# Mutating a nanobody against ribosomal protein L29

The target is 50S ribosomal protein L29 from Candidatus Nomurabacteria.

Target sequence: MKENNNIERNTNFDFKLPKSFKSTEDAEEFGKNATQKQIEVLKTRREQLLIEFQEEMKKSRNQKAANIATQAQFCREAFEAYEKKLKSIK

Starting nanobody, numbered sequentially: QVQLQESGGGLVQTGGSLRLSCKASGRTFSNIIAAWSRQAPGKQREFVASIGARSGYPYYSGSVKGRFTVSRDNAKETVYLQMNDLKPEDSAVYYCAAVVLGPGGRFSDAKMYWGRGTQVTVSS

Here is the predicted structure of the unmutated complex.
């Protein structure tokens, strides 16, 4: 018999998040398979990245700022993939 | 590869409004993460707002949140900054910036481009 798979109610695990996403596709695949807790951590991470983006823009570190903004964008895309999955389930 | 041209700057009274435009010419507008920065004389450049690629989720600095709105029109390849309730401390040259993702949205190919700026002056 299949176990109850509602990870949010029945788990005390901490899934490792990837240190970075390599592409939009990578982020979307993660989001489709993510738990709500993982998505909440990504939201916090995105906010941190946007704070860093502001600082790197102030310092005129263009390549570092571009990399940070890209990772913030990927976090958002993972969240959007997660939400799209939830809507398809109803 | 991407050229950015700002417009819409000018002189406005305190409490007034302006809308800045940033026309991006080149390929892949939908893959552009856009941002607005500003720099007043004698000060460091500061972040104002950004808007993500594709779906266009916005983010604002604390100093402009609630007063400024960033948006994008992919059909016109243009990013906007609507500035309301302007204050003298908003006076600056406003720069549009774009982070362009590489083919397939790959992280390692991201590049940043800047526009020439447009002057906003808010009189008291």
């Amino acid at each position: 018999m299949k176990e109850n798979n509602n990870i949010e109610r029945n788990t005390n695990f901490d899934f490792k998040l990837p240190k970075s996403f390599k592409s939009t596709e990578d982020a979307e695949e993660f989001g489709k398979n993510a738990t709500q807790k993982q998505i909440e951590v990504l939201k916090t991470r995105r906010e941190q990245l946007l704070i860093e983006f502001q600082e790197e823009m102030k310092k005129s570190r263009n390549q570092k700022a571009a990399n940070i903004a890209t990772q913030a964008q990927f976090c958002r895309e993972a969240f959007e993939a997660y939400e799209k999955k939830l809507k398809s389930i109803k | 590869q991407v050229q950015l041209q700002e417009s819409g700057g000018g002189l406005v009274q305190t409490g007034g409004s302006l809308r800045l435009s940033c026309k991006a010419s080149g390929r892949t507008f939908s893959n552009i993460i856009a941002a607005w920065s500003r720099q007043a004389p004698g000060k460091q450049r500061e972040f104002v707002a950004s808007i993500g690629a594709r779906s266009g989720y916005p983010y604002y600095s604390g100093s402009v949140k609630g007063r400024f709105t960033v948006s994008r029109d992919n059909a016109k390849e243009t990013v906007y900054l609507q500035m309301n309730d302007l204050k003298p401390e908003d006076s600056a040259v406003y720069y549009c910036a774009a982070v362009v993702l590489g083919p397939g949205g790959r992280f390692s190919d991201a590049k940043m481009y800047w526009g020439r700026g447009t002057q906003v002056t808010v009189s008291s």

All structures and outcomes here are model predictions, not experimental measurements.

## Step 1: F107->Y/M112->Y

In the binder's CDR3, F107 nestles among target K22, N67, T70, Q71 and F74, while M112 lies against target F53, M57, N62 and A65. With both changed to tyrosine, the variant scores below the start, which remains the working design.

Y107 keeps most contacts, but Y112 trades its whole patch for target A66. A rigid ring may fit there less well than flexible methionine.

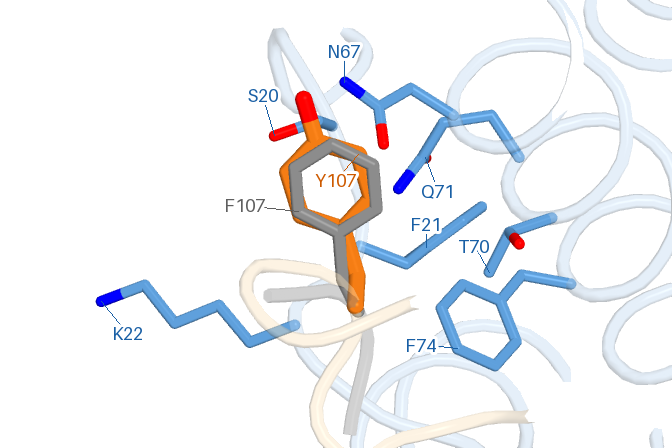
F107->Y near target K22, N67, T70, Q71 and F74, with the old side chain gray, the new one orange and target residues blue. Only one of the repeated predictions is pictured each time, with dashes for its possible hydrogen bonds; only those that persist from model to model count as bonds in the text.

## Step 2: A53->S/Y59->T

In CDR2, A53's backbone hydrogen-bonds to target Q73, and Y59 rests on target L50. The modelled interaction gets much weaker.

Both contacts disappear, and others shift across the interface. Threonine, which only grazes target Q54, is probably too short to cover the leucine.

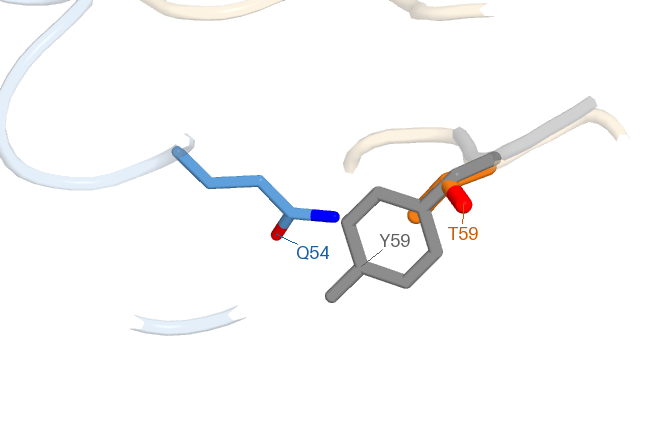
Y59->T near target Q54, with the old binder overlaid on the new pose.

## Step 3: V99->Y/A110->N

CDR3's V99 touches target A66, and A110's backbone hydrogen-bonds to target Q63. This pair scores far below the working design.

The binder can no longer be placed reliably. Both side chains grow, so crowding is plausible.

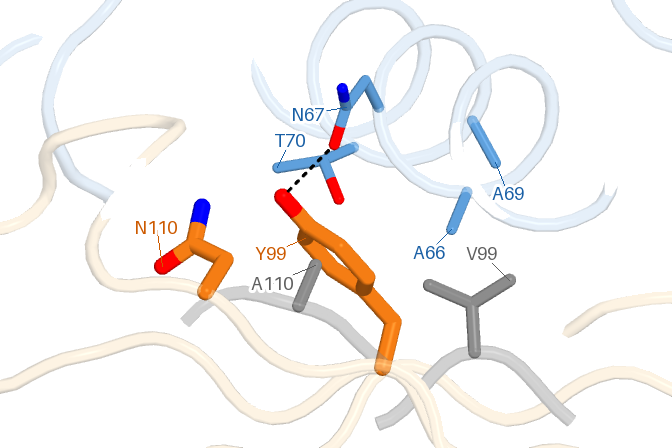
V99->Y/A110->N beside target A66, N67, A69 and T70.

## Step 4: G52->A/S55->T

G52 in CDR2 brushes target Q73, while S55 hydrogen-bonds to target E80. Adding a methyl group to each weakens the modelled interaction sharply.

T55 leans on target R76 and E80 without that bond, and binder A53 loses its bond to Q73. This turn may have little spare room.

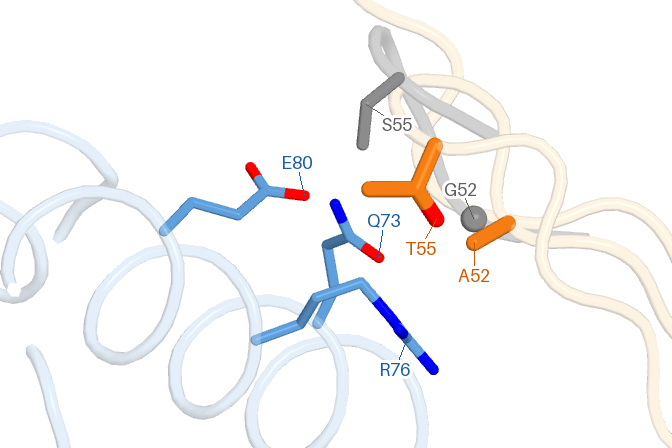
G52->A/S55->T with target Q73, R76 and E80.

## Step 5: G105->L/M112->L

CDR3's G105 shares a backbone hydrogen bond with target T24, and M112 covers the patch around target F53 and M57. The double leucine variant scores about level with the working design and is not kept.

L105 merely skims target K22, and L112 retains only target N62. These thinner contacts do not explain the tie.

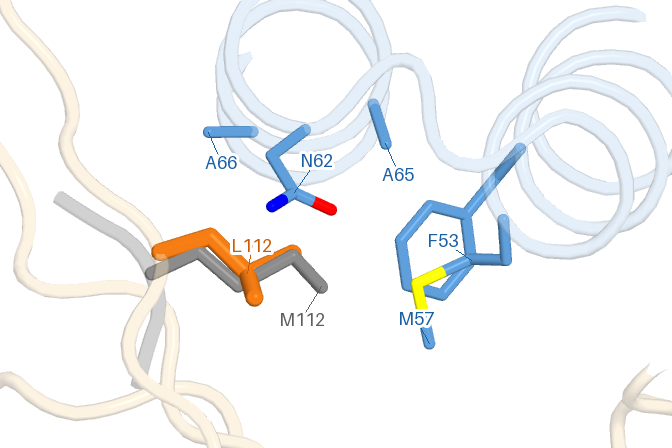
M112->L among target F53, M57, N62, A65 and A66.

## Step 6: G105->L/D109->G

G105, bonded to target T24, now changes alongside D109, a CDR3 residue with no lasting target contact. The variant scores above the start and becomes the working design.

L105 keeps the backbone bond and also packs against T24, while binder L101 reaches target F74. G109 still has no steady partner. Extra packing may help, as may a more flexible, less acidic loop, but neither mutation is tested alone.

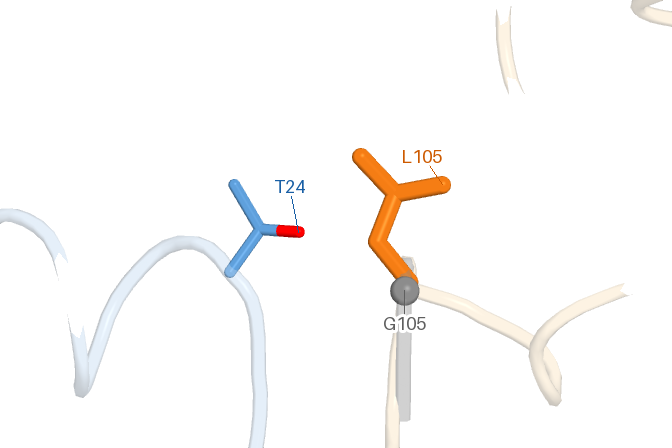
G105->L next to target T24.

## Step 7: L105->N/R106->E

The new L105 sits against target T24, and its neighbor R106 lightly touches target K22, S23 and F74. The modelled interaction gets weaker.

N105 preserves the backbone bond without the packing, and E106 stays peripheral. Lost nonpolar contact or the charge reversal could be responsible.

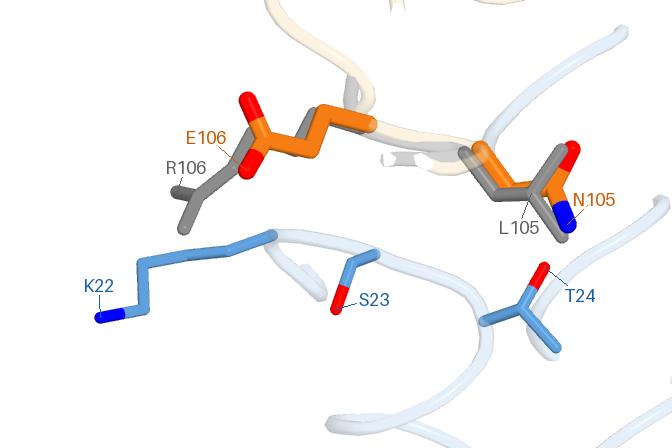
L105->N/R106->E near target K22, S23 and T24.

## Step 8: A53->L/V99->Y

Binder A53 bonds through its backbone to target Q73, and V99 meets target A66. Enlarging both drops the variant far below the working design.

No dependable pose emerges. That repeats step 3 and casts suspicion on Y99, although L53 could also crowd the interface.

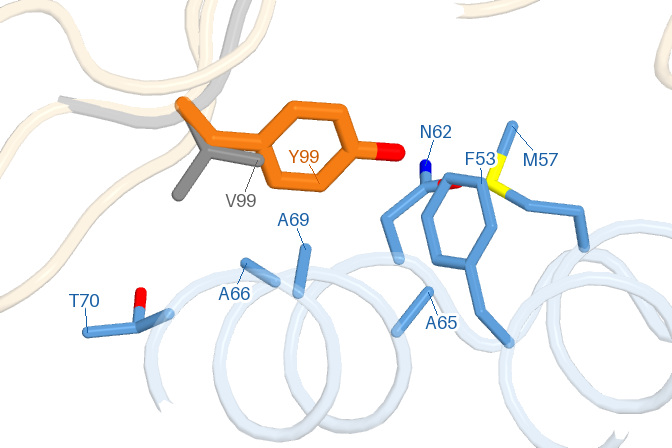
V99->Y with target residues including A65, A66, A69 and T70.

## Step 9: G52->S/M112->V

Binder G52 just reaches target Q73, while M112 spans target F53, M57, N62 and A65. The result scores below the working design.

S52 makes only glancing contacts, and binder Y57 loses target R46. V112 touches target N62 and A66, apparently too short to reach the hydrophobic F53 and M57.

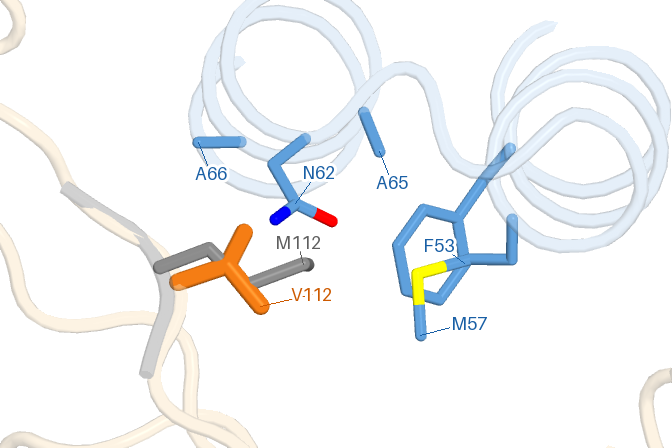
M112->V beside target F53, M57, N62, A65 and A66.

## Step 10: A53->I/A110->H

These binder alanines use their backbones to bond with target Q73 and Q63, respectively. Replacing them leaves the modelled interaction far weaker.

The pose is too uncertain to read contacts from. Bulky side chains might keep the backbone from approaching closely enough.

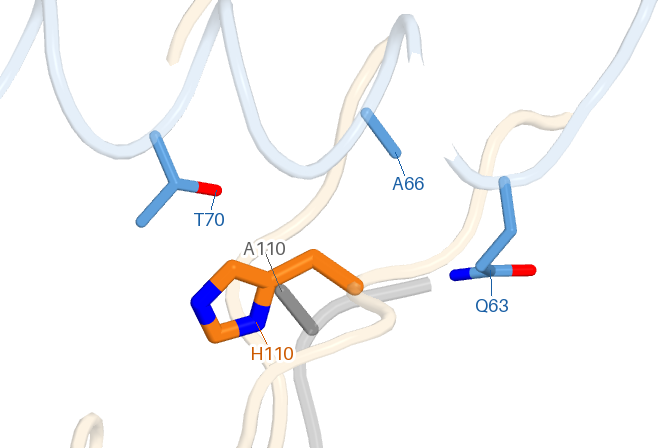
A110->H near target Q63, A66 and T70.

## Step 11: R54->Y/Y59->K

In CDR2, R54 forms a salt bridge with target E77, while Y59 contacts target L50 and hydrogen-bonds to target Q54. The variant scores far below the working design.

The prediction settles on no convincing arrangement. Tyrosine cannot supply arginine's charge, and lysine lacks a broad ring for packing, so either change could matter.

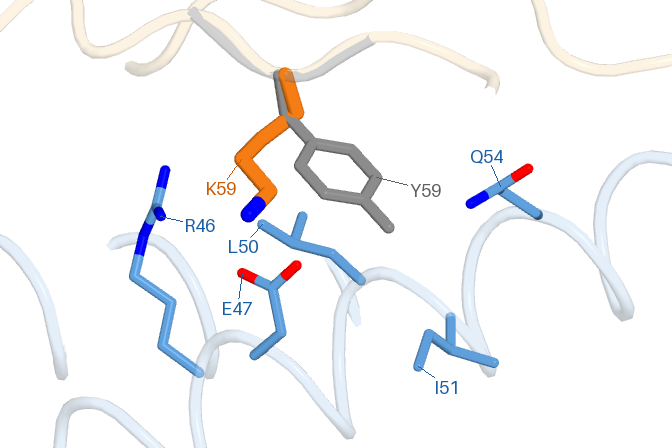
Y59->K near target R46, E47, L50 and Q54, with the variant overlaid on the earlier pose.

## Step 12: Y57->V/L101->R

CDR2's Y57 lies against target R46 and R76, and CDR3's L101 against target T70 and F74. The modelled interaction gets stronger, and both mutations join the working design.

V57 keeps the same partners with less bulk. R101 preserves leucine's packing while adding a hydrogen bond to target T24 and a salt bridge with target E77. Its long stem and charged tip offer a likely explanation, though V57 may contribute.

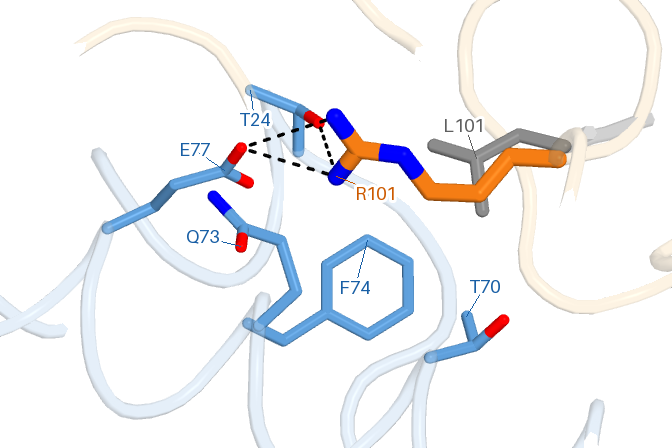
L101->R among target T24, T70, Q73, F74 and E77.

## Step 13: Y59->L/L105->M

Binder Y59 covers target L50, and L105 both packs against and bonds to target T24. These swaps score far below the updated working design.

L59 still reaches L50 and adds target R46, but M105 has no stable contact, and binder A35 loses target F53. Shape seems to matter beyond hydrophobicity.

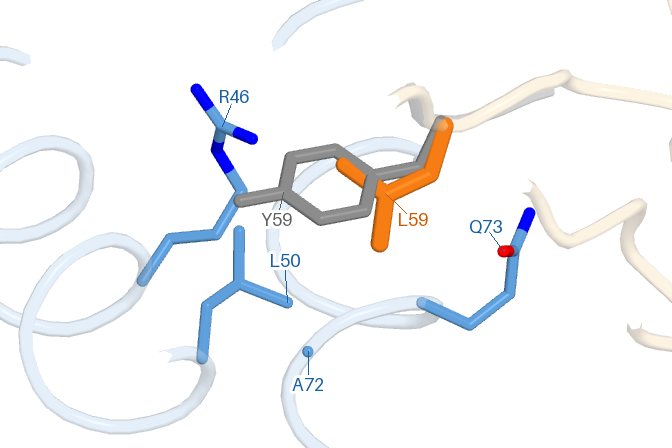
Y59->L near target R46, L50, A72 and Q73, with the old binder overlaid on the new pose.

## Step 14: L105->G/M112->V

Binder L105, on target T24, reverts to glycine, while M112, on the patch around target F53, shortens. The modelled interaction weakens greatly.

G105 loses both packing and backbone bond, and V112 again misses target F53 and M57. The drop probably reflects lost contact at either or both CDR3 sites.

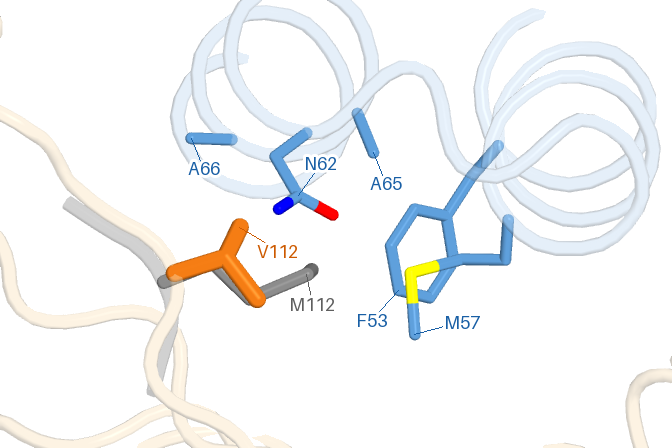
M112->V with target F53, M57, N62, A65 and A66.

## Step 15: Y59->M/R101->T

Binder Y59 rests on target L50, and R101 links target T24, T70, F74 and E77. The variant lands far below the working design.

M59 maintains contact with L50, but T101 only brushes T70. Losing arginine's reach and charge is a plausible cause, as is losing the tyrosine ring.

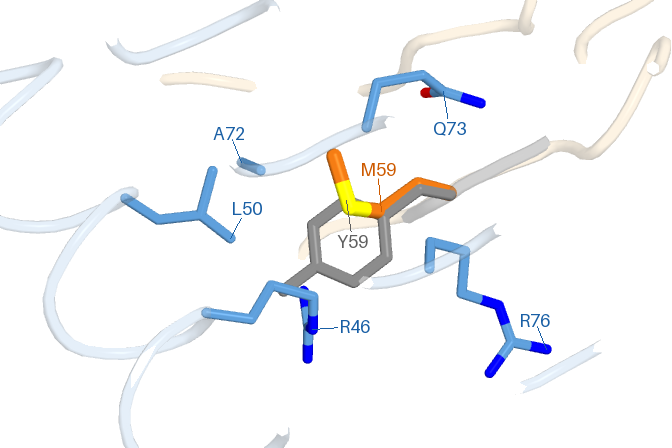
Y59->M near target R46, L50, Q73 and R76, with the old binder overlaid on the new pose.

## Step 16: Y59->R/R101->N

The same binder pair changes again, Y59 on target L50 and R101 with its bridge to target E77. The modelled interaction is much weaker.

R59 touches L50 and gains a salt bridge with target E47, while N101 holds no steady contact. The new bridge apparently cannot offset the losses.

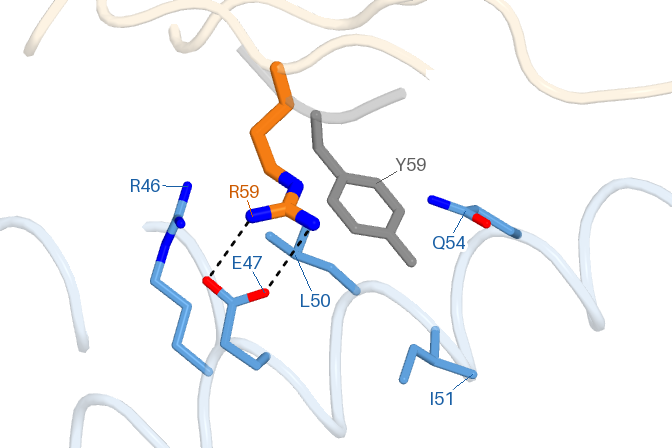
Y59->R beside target R46, E47, L50, I51 and Q54.

## Step 17: A35->M/M112->R

A35 in CDR1 and M112 in CDR3 both touch target F53. This combination scores far below the working design.

No trustworthy pose is found. Extra bulk and a charge may be hard to accommodate on this largely nonpolar patch.

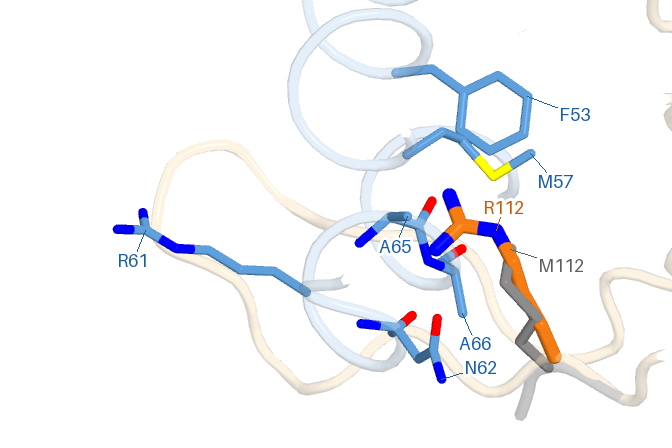
M112->R near target F53, M57, R61 and N62, with the variant overlaid on the earlier pose.

## What this target wants from a binder

The best design carries Y57->V/L101->R/G105->L/D109->G and scores far above the start, with a confidently predicted interface.

Final sequence: QVQLQESGGGLVQTGGSLRLSCKASGRTFSNIIAAWSRQAPGKQREFVASIGARSGVPYYSGSVKGRFTVSRDNAKETVYLQMNDLKPEDSAVYYCAAVVRGPGLRFSGAKMYWGRGTQVTVSS

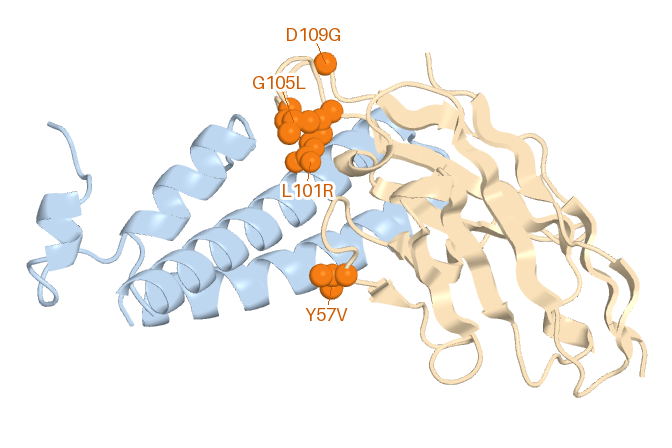
The final complex, with the target pale blue, the binder pale orange and side chains that differ from the start as orange spheres.

The predictions favor a CDR3 that combines packing with well-placed polar contacts. Arginine at binder position 101 lies across target T70 and F74 and reaches E77. Binder L105 and F107 pack closely while bonding to the backbones of target T24 and K22. Methionine at 112 spans the patch around target F53 and M57, although a variant with leucine there ties.

In CDR2, the favored pattern is R54 facing acidic target E28 and E77, S55 bonding to target E80, and tyrosine at 59 over target L50. Valine suffices at 57. Binder framework residues F47 and W114 add packing on target M57.

The predictions argue against enlarging binder positions 35, 52, 53, 99 and 110, replacing Y59, or putting short polar residues at 101. Because the mutations come in pairs, each of these single-position preferences remains an inference.